# Side Chains at a Protein Interface: A Minibinder for TrbI

The target is the type-F conjugative transfer system protein TrbI from Enterobacteriaceae, and the sequence shown may be one domain of it. The binder is a minibinder of 81 residues.

Target sequence: MATFILVSQLVMTMAGWGYLKVTTPEIVVFDMKGTIDLFKEQSARQSLDEEKAQRLTRRFNTALTDSLGDWQSSHNAILLVKPAVISEQTDITQEIRADIARRMQEGQ

Starting binder, the first parent sequence: SLEELKEELREVAKRFAKREGWKIESIEFEYREGAPPVYTFQVTVEDGDDVYPIATVFVNTEEQFEAALRKILEVLEAKLA

A model of the two together, with the target as the first chain:
């Protein structure tokens, strides 16, 4: 099963929240690959059948997309994946991962 | 100019993806009219069987957009150095 982050959903979400900020955009870092890999590892431990695994993956993708979309729509920021930046940038990975976990728990 | 910046950023993004071993899936620049208008930039890569964005910009003014693209270019060029 391919695990994809659907970028078009992110853009549509952000368009509904966009408003002018006068400050210079700030770069933030998110460990996208590490987050996807963590989810794959955790889901593999559950020994789910294919149908349950697909539902869990869809819930994860939705939670990830919504969390990132909500964060970016409230900030005038550039999001880069972790390999693209030097380690001194603001890293939102743990904040987003916690928010994903919360969203997935609420959707049960 | 903004168009020259976009072309330079495309080239640098391709070089960065190649260095990381990623295949470029898309590089998109978009303007959407509205209240407020939206300027977006996004680079998506294929990393094995995963497809995900490595850079995204979402801003409401051309000035912010140009500033964001210049910052991304600076960061990627510094990483490639």
């Amino acid at each position: 099963m391919a695990t994809f982050i659907l970028v078009s959903q992110l853009v549509m979400t952000m368009a509904g929240w966009g408003y002018l900020k006068v400050t210079t955009p700030e770069i933030v870092v998110f460990d996208m690959k590490g987050t996807i890999d963590l989810f794959k590892e955790q889901s593999a431990r559950q020994s789910l059948d294919e149908e349950k695994a697909q539902r869990l993956t869809r819930r994860f993708n939705t939670a990830l997309t919504d969390s990132l979309g909500d964060w970016q729509s409230s900030h005038n920021a550039i999001l880069l994946v972790k390999p693209a930046v030097i380690s001194e940038q603001t890293d939102i990975t743990q904040e987003i991962r916690a928010d994903i976990a919360r969203r997935m728990q609420e959707g049960q | 100019s903004l168009e020259e910046l976009k072309e330079e950023l495309r080239e640098v993004a391709k070089r960065f993806a190649k260095r990381e071993g990623w295949k470029i899936e898309s590089i998109e620049f978009e303007y959407r009219e509205g209240a407020p208008p939206v300027y977006t930039f996004q680079v998506t890569v294929e990393d094995g069987d995963d497809v995900y964005p490595i850079a995204t910009v979402f801003v409401n003014t051309e000035e912010q957009f140009e500033a964001a693209l210049r910052k991304i270019l600076e960061v990627l060029e510094a990483k490639l150095a």

Every structure and every effect described here is inferred by computation, and none has been measured in a laboratory.

## 1. Ile54Asp and Lys79Glu

The first step makes two mutations in the binder. Ile54, in its third strand, becomes Asp, and Lys79, in its second helix, becomes Glu. One swaps a hydrophobic side chain for an acidic one, and the other reverses a charge. The parent sequence has no confidently predicted placement on the target, so what either old residue touches cannot be said.

The pair is predicted to impair binding, and the parent sequence stays as it is. The new side chains have no reliable placement either. A charge replacing a greasy residue at 54 may be part of the cause, but the two mutations are not separated here.

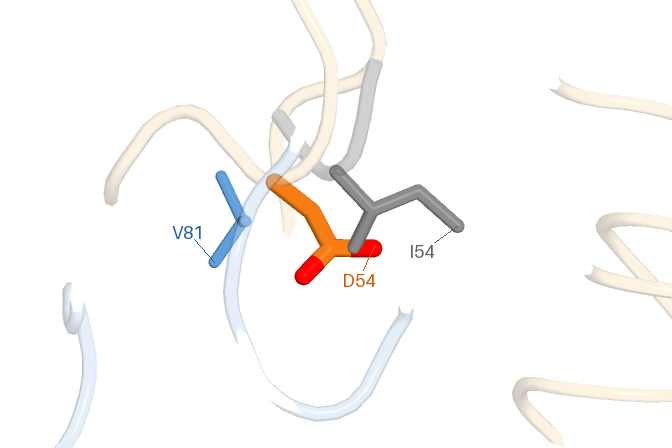
Close-up of the binder mutation Ile54Asp near target residue Val81, with the old side chain in gray, the new one in orange and the target's residues in blue. These views use one predicted model apiece and draw its polar contacts as dashes; only those that persist from model to model count as bonds in the text.

## 2. Pro53Glu and Asn60Met

Pro53 sits in the binder's third strand, next to Ile54, and Asn60 lies in a loop. This step turns Pro53 into Glu and Asn60 into Met, so one position gains a negative charge while the other trades a polar side chain for a hydrophobic one. The contacts of both old residues remain unknown, because the parent sequence still lacks a trustworthy pose.

The calculation disfavors the combination, and neither mutation is kept. With no dependable contacts before or after, the loss cannot be assigned to either position.

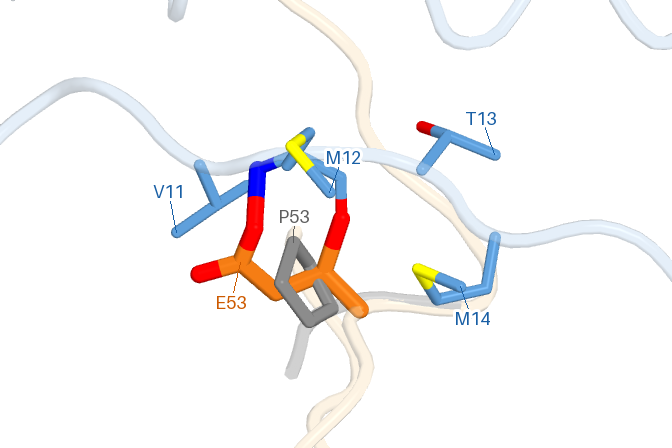
Close-up of the binder mutation Pro53Glu, with the old binder laid onto the new pose and target residues Val11, Met12, Thr13 and Met14 drawn.

## 3. Ala68Leu

Ala68 is in the binder's second helix. Its side chain is a single methyl group, and Ala68Leu replaces it with a much larger hydrophobic one. Once again, the model gives no firm view of what the alanine touches.

A predicted loss follows, and Ala68 is retained. The leucine's contacts are equally uncertain. Its added bulk may be hard to accommodate at this position, though no contact is available to confirm that.

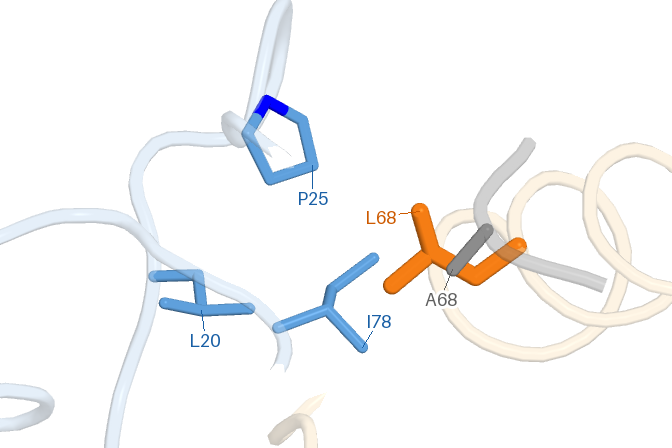
Close-up of the binder mutation Ala68Leu, with target residues Leu20, Pro25 and Ile78 drawn.

## 4. Asp47Tyr

Asp47 belongs to the binder's second strand. Asp47Tyr removes its negative charge and puts a large aromatic ring in its place. Any partner of the aspartate on the target is still hidden by the uncertain pose.

This mutation is predicted to be damaging, so the parent sequence does not change. The tyrosine has no settled contacts. Losing the negative charge is a plausible reason, and since this is a single mutation, the predicted loss does belong to position 47.

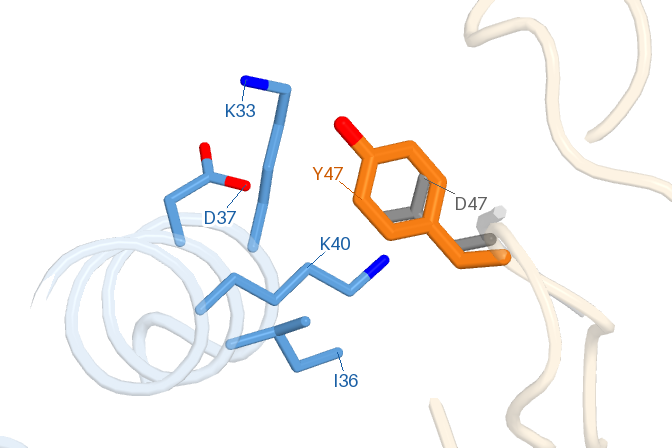
Close-up of the binder mutation Asp47Tyr, with the old binder laid onto the new pose and target residues Lys33, Ile36, Asp37 and Lys40 drawn.

## 5. Arg32Lys and Asp47Tyr

Asp47Tyr returns, now joined by Arg32Lys in the binder's first strand. The change at 32 preserves a positive charge on a differently shaped side chain. Neither old residue has a contact that can be named with confidence.

Together the mutations are predicted to impair binding, and both are dropped. The new residues show no reliable contacts. Asp47Tyr is already unfavorable alone, and Arg32Lys does not rescue it; what Arg32Lys does by itself remains unknown.

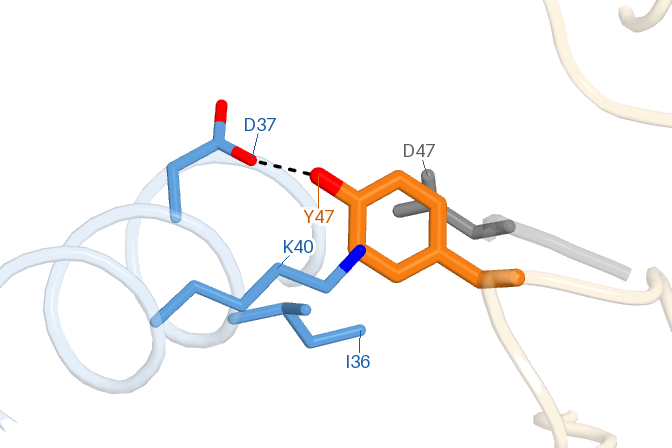
Close-up of the binder mutation Asp47Tyr, made together with Arg32Lys, with the old binder laid onto the new pose and target residues Ile36, Asp37 and Lys40 drawn.

## 6. Val75Ser

Val75 is in the binder's second helix. Val75Ser exchanges a hydrophobic side chain for a smaller one that carries a hydroxyl group. As in the earlier steps, the contacts of the old residue cannot be read.

Here the calculation shows a large predicted gain, and Val75Ser is carried forward into the parent sequence. The complex now has a confident predicted pose, in which the Ser75 side chain hydrogen-bonds to the backbone of the target's Ala84. Valine's side chain cannot form such a bond, which is a likely reason for the preference.

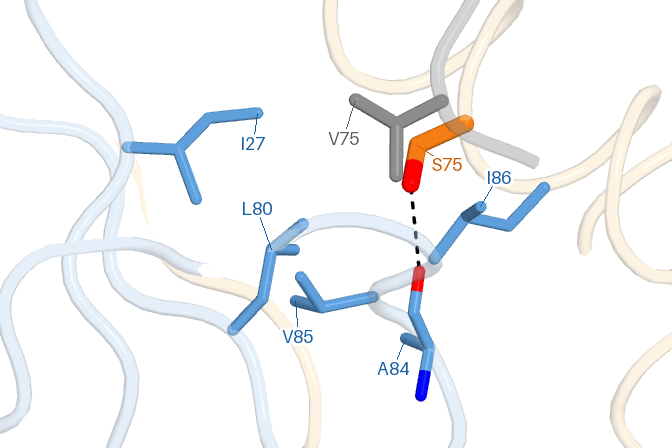
Close-up of the binder mutation Val75Ser, with target residues Ile27, Leu80, Ala84, Val85 and Ile86 drawn.

## 7. Tyr52Asp and Gln64Glu

With a confident pose, the old contacts can be described. Tyr52, in the binder's third strand, rests against the target's Met32 and Ile36. Gln64, in the second helix, uses its side chain to hydrogen-bond to the backbone of the target's Thr23 and also lies against Pro25. Tyr52Asp and Gln64Glu make both positions acidic.

The predicted loss is large, and the parent sequence stands. The confident pose disappears, taking all of these contacts with it. Placing a charge where an aromatic ring met two hydrophobic residues probably hurts, but the share due to each mutation is not resolved.

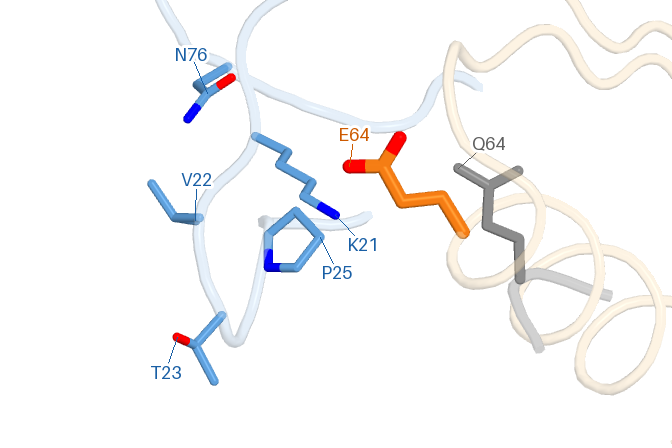
Close-up of the binder mutation Gln64Glu, with target residues Lys21, Val22, Thr23, Pro25 and Asn76 drawn.

## 8. Leu73Lys and Lys79Val

Both positions are in the binder's second helix. Leu73 has no steady contact with the target, while Lys79 lies along the target's Ala84 and Ile86. Leu73Lys introduces a positive charge, and Lys79Val replaces one with a compact hydrophobic side chain.

The pair is strongly favored by the calculation and joins the parent sequence. Val79 keeps Ala84 and Ile86 and adds Val85, whereas Lys73 still has no steady target contact. Elsewhere, the binder's Trp22 loses Pro83 and Gln64 loses Pro25. A hydrophobic residue suits the hydrophobic surroundings of position 79, but how much of the gain comes from there is not isolated.

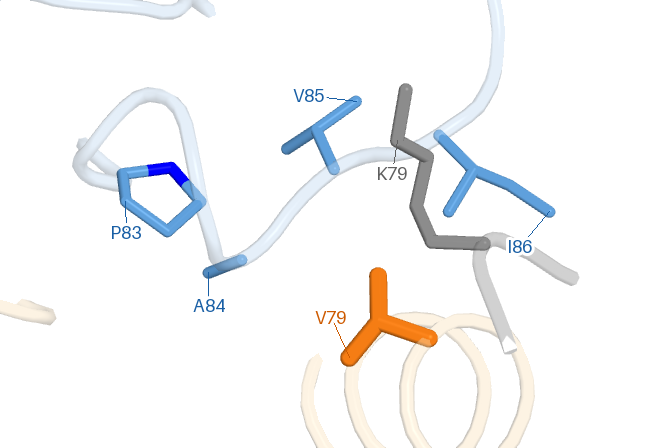
Close-up of the binder mutation Lys79Val, with target residues Pro83, Ala84, Val85 and Ile86 drawn.

## 9. Phe58Gln

Phe58, in the binder's third strand, sits against the target's Gln72 and Ser73. Phe58Gln substitutes a polar side chain for the aromatic ring.

The mutation is predicted to be tolerated, with binding about the same, and the parent sequence keeps Phe58. Gln58 makes only slight contact with Gln72. Because the neighbors are themselves polar, the ring may have contributed little there.

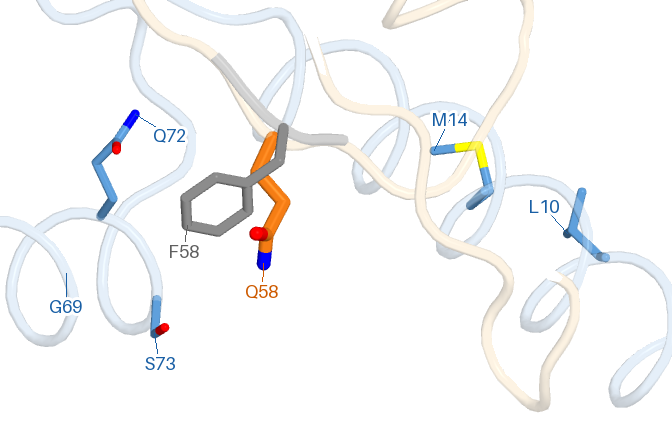
Close-up of the binder mutation Phe58Gln, with target residues Leu10, Met14, Gly69, Gln72 and Ser73 drawn.

## 10. Lys71His

Lys71, in the binder's second helix, has several roles. It forms a salt bridge with the target's Glu26, its side chain hydrogen-bonds to the backbone of Pro25, and it lies against Thr24 and Ile78. Lys71His installs a ring that carries positive charge less readily.

A predicted loss results, and Lys71 stays. His71 preserves the contacts with Thr24, Ile78 and the Pro25 backbone, but not the salt bridge. The binder's Phe58 also loses its contacts with Gln72 and Ser73. The missing charge pairing with Glu26 is the likeliest reason.

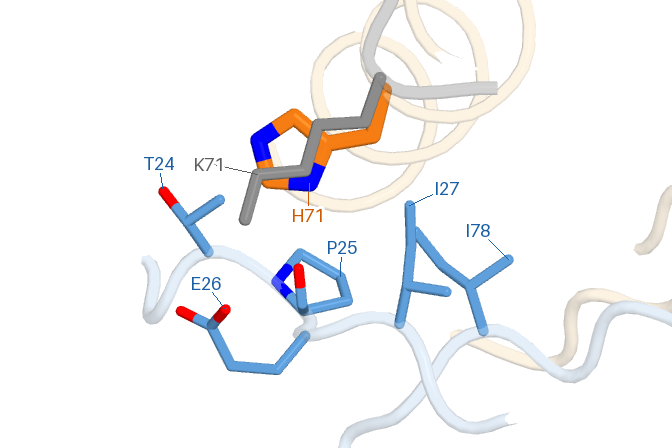
Close-up of the binder mutation Lys71His, with target residues Thr24, Pro25, Glu26, Ile27 and Ile78 drawn.

## 11. Trp22Tyr and Phe58Gln

Trp22, in a binder loop, lightly touches the target's Val81 and Pro83. Phe58 again lies against Gln72 and Ser73. Trp22Tyr keeps an aromatic ring but a smaller one, while Phe58Gln is tried in its company.

Predicted binding is essentially unchanged, and the parent sequence is retained. Tyr22 makes the same light contacts as Trp22. Gln58 brushes Gln72, Ser73, Asn76 and Ala77, and the binder's Thr56 gains contact with Leu79. Keeping an aromatic residue at 22 may explain why that side of the change costs so little.

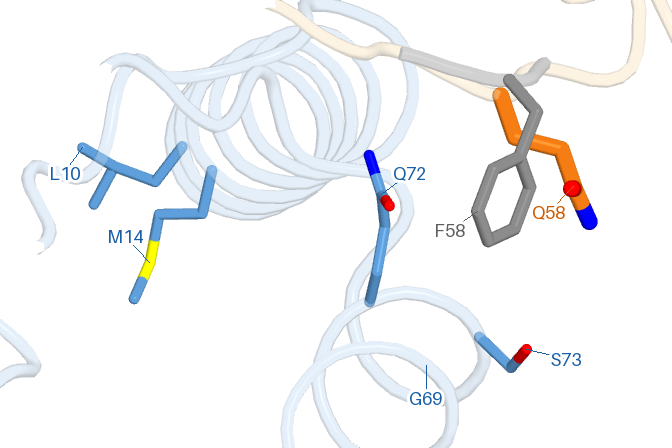
Close-up of the binder mutation Phe58Gln, made together with Trp22Tyr, with target residues Leu10, Met14, Gly69, Gln72 and Ser73 drawn.

## 12. Glu20Asp

Glu20, in the binder's first helix, has only a faint contact with the target's Pro83. Glu20Asp retains the negative charge on a shorter side chain.

The calculation disfavors it, and Glu20 remains. Asp20 has the same faint contact with Pro83, so the contacts do not explain the predicted loss.

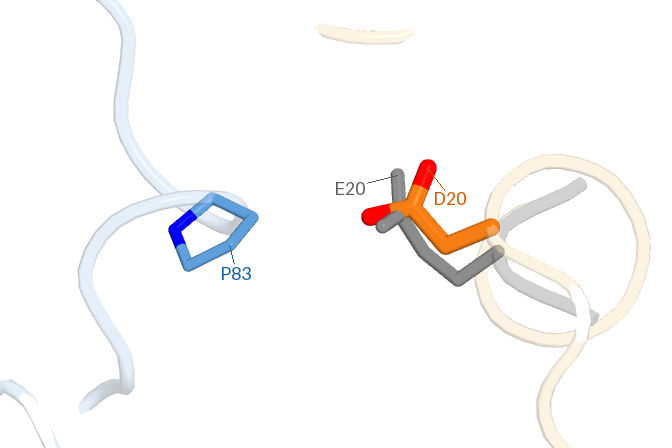
Close-up of the binder mutation Glu20Asp, with target residue Pro83 drawn.

## 13. Val79Ile

Val79, which entered the parent sequence at step 8, touches the target's Ala84, Val85 and Ile86. Val79Ile lengthens this hydrophobic side chain slightly.

The mutation is predicted to impair binding, so Val79 is kept. Ile79 holds on to Ala84 and Ile86 but loses Val85. The binder's Trp22 gains Pro83, and Phe58 exchanges Gln72 for Met12. The larger side chain perhaps fits less well here, despite its similar chemistry.

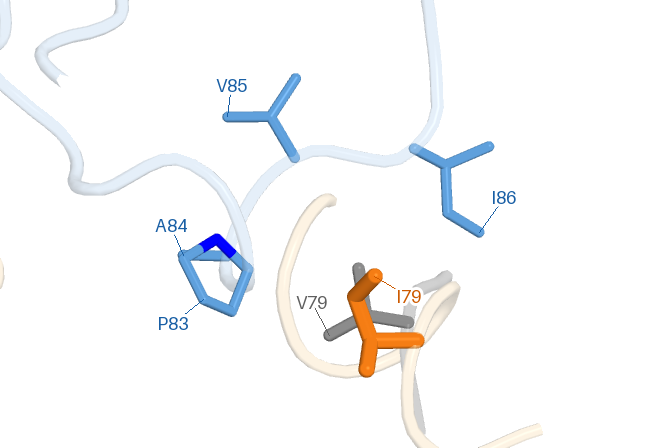
Close-up of the binder mutation Val79Ile, with target residues Pro83, Ala84, Val85 and Ile86 drawn.

## 14. Glu20Met

Position 20 is tested again. Glu20, with its faint contact to the target's Pro83, gives way to an uncharged, hydrophobic side chain in Glu20Met.

No real change is predicted, and the parent sequence keeps its glutamate. Met20 settles more fully against Pro83, a natural partner for a hydrophobic residue, yet this brings no predicted gain. The negative charge at 20 therefore seems dispensable.

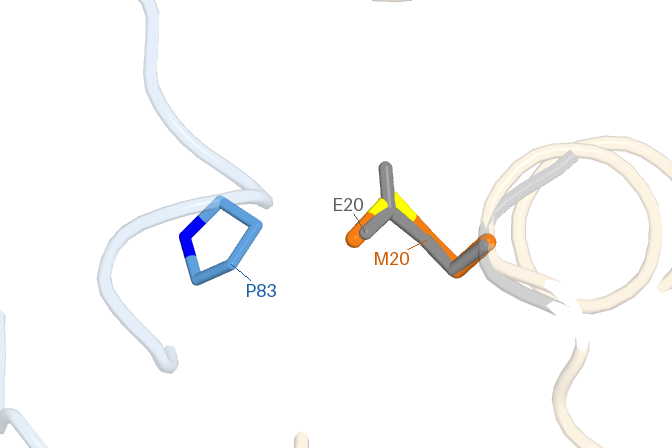
Close-up of the binder mutation Glu20Met, with target residue Pro83 drawn.

## 15. Tyr52Trp

Tyr52 lies against the target's Met32 and Ile36. Tyr52Trp replaces one aromatic side chain with a larger one.

Predicted binding holds level, and Tyr52 is retained. Trp52 keeps both contacts and adds Lys33 and Val81. Elsewhere in the binder, Phe16 gains Val81 and Glu20 gains Pro83. Either aromatic residue appears to suit this hydrophobic patch, and the extra contacts do not translate into a predicted gain.

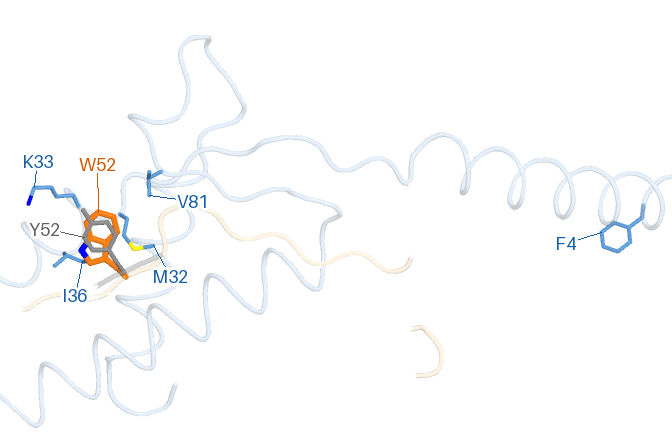
Close-up of the binder mutation Tyr52Trp, with target residues Phe4, Met32, Lys33, Ile36 and Val81 drawn.

## 16. Lys71Gln

The binder's Lys71 still combines its salt bridge to Glu26 with the hydrogen bond to the Pro25 backbone and contacts with Thr24 and Ile78. Lys71Gln substitutes a neutral polar side chain.

This is predicted to be severely damaging, and Lys71 stays. Gln71 retains the hydrogen bond and Ile78 but loses Thr24 and the salt bridge. Trp22 gains Val81, while Phe58 loses Gln72. As with histidine, the loss of charge pairing with Glu26 is the probable reason.

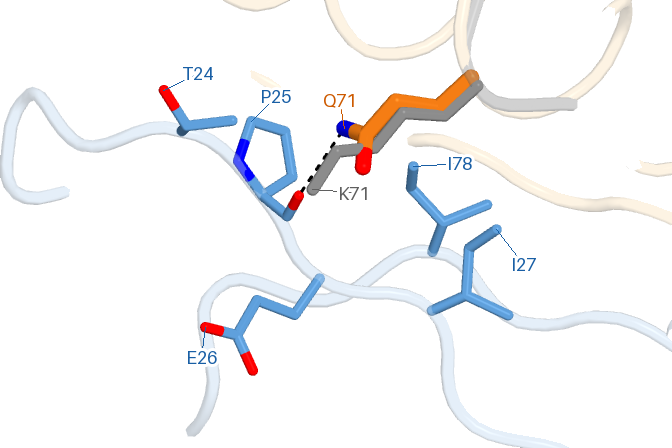
Close-up of the binder mutation Lys71Gln, with target residues Thr24, Pro25, Glu26, Ile27 and Ile78 drawn.

## The resulting sequence

The best design overall is the parent sequence established at step 8. It differs from the starting binder by Val75Ser, Leu73Lys and Lys79Val, and it carries a large predicted gain over that binder, with a confidently predicted interface.

Final binder: SLEELKEELREVAKRFAKREGWKIESIEFEYREGAPPVYTFQVTVEDGDDVYPIATVFVNTEEQFEAALRKIKESLEAVLA

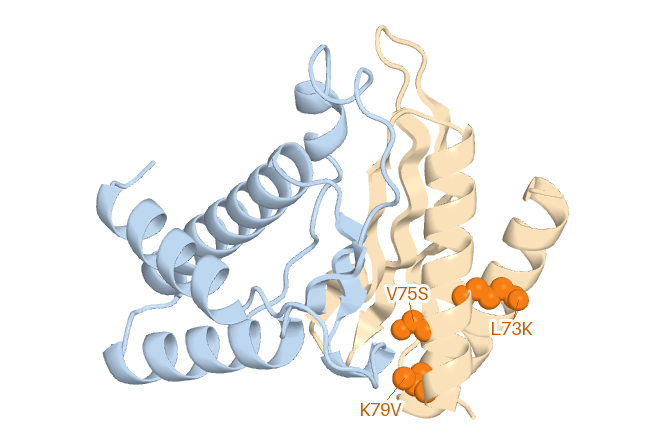
The whole final complex, with the target in pale blue, the binder in pale orange and the side chains that differ from the start shown as orange spheres.

## What this target wants from a binder

The predictions favor a binder that pairs a strand with the target and lays a helix beside it. In the third strand, the backbones of Ile54 and Thr56 hydrogen-bond to those of the target's Val81 and Leu79. Ile54 also meets Val81 through its side chain, so a hydrophobic residue is the sensible choice there. Asp fails at 54, though only in company with another mutation.

Position 52 calls for a large aromatic side chain against Met32 and Ile36. Tyr and Trp are predicted to serve equally well, while Asp fails alongside Gln64Glu. Asp47 forms a salt bridge with the target's Lys33, so a negative charge is favored there, and Tyr is not.

In the second helix, Lys71 is the clearest requirement: it needs its positive charge for Glu26, and both neutral Gln and the weakly basic His are predicted to cost binding. Position 75 favors a small side chain that can hydrogen-bond to the Ala84 backbone, as Ser does. Position 79 favors compact, hydrophobic Val beside Ala84, Val85 and Ile86; Ile is predicted to be worse, and the advantage over Lys is seen only together with Leu73Lys. Ala68, against Ile78, should stay small.

Other positions are more forgiving. Phe or Gln is tolerated at 58, and Glu or Met at 20, although Asp at 20 is disfavored for reasons the contacts do not reveal. Above all, the predictions advise against putting acids on the hydrophobic patches, removing the charge that meets Glu26, and assuming that more bulk or more contacts will bring stronger binding.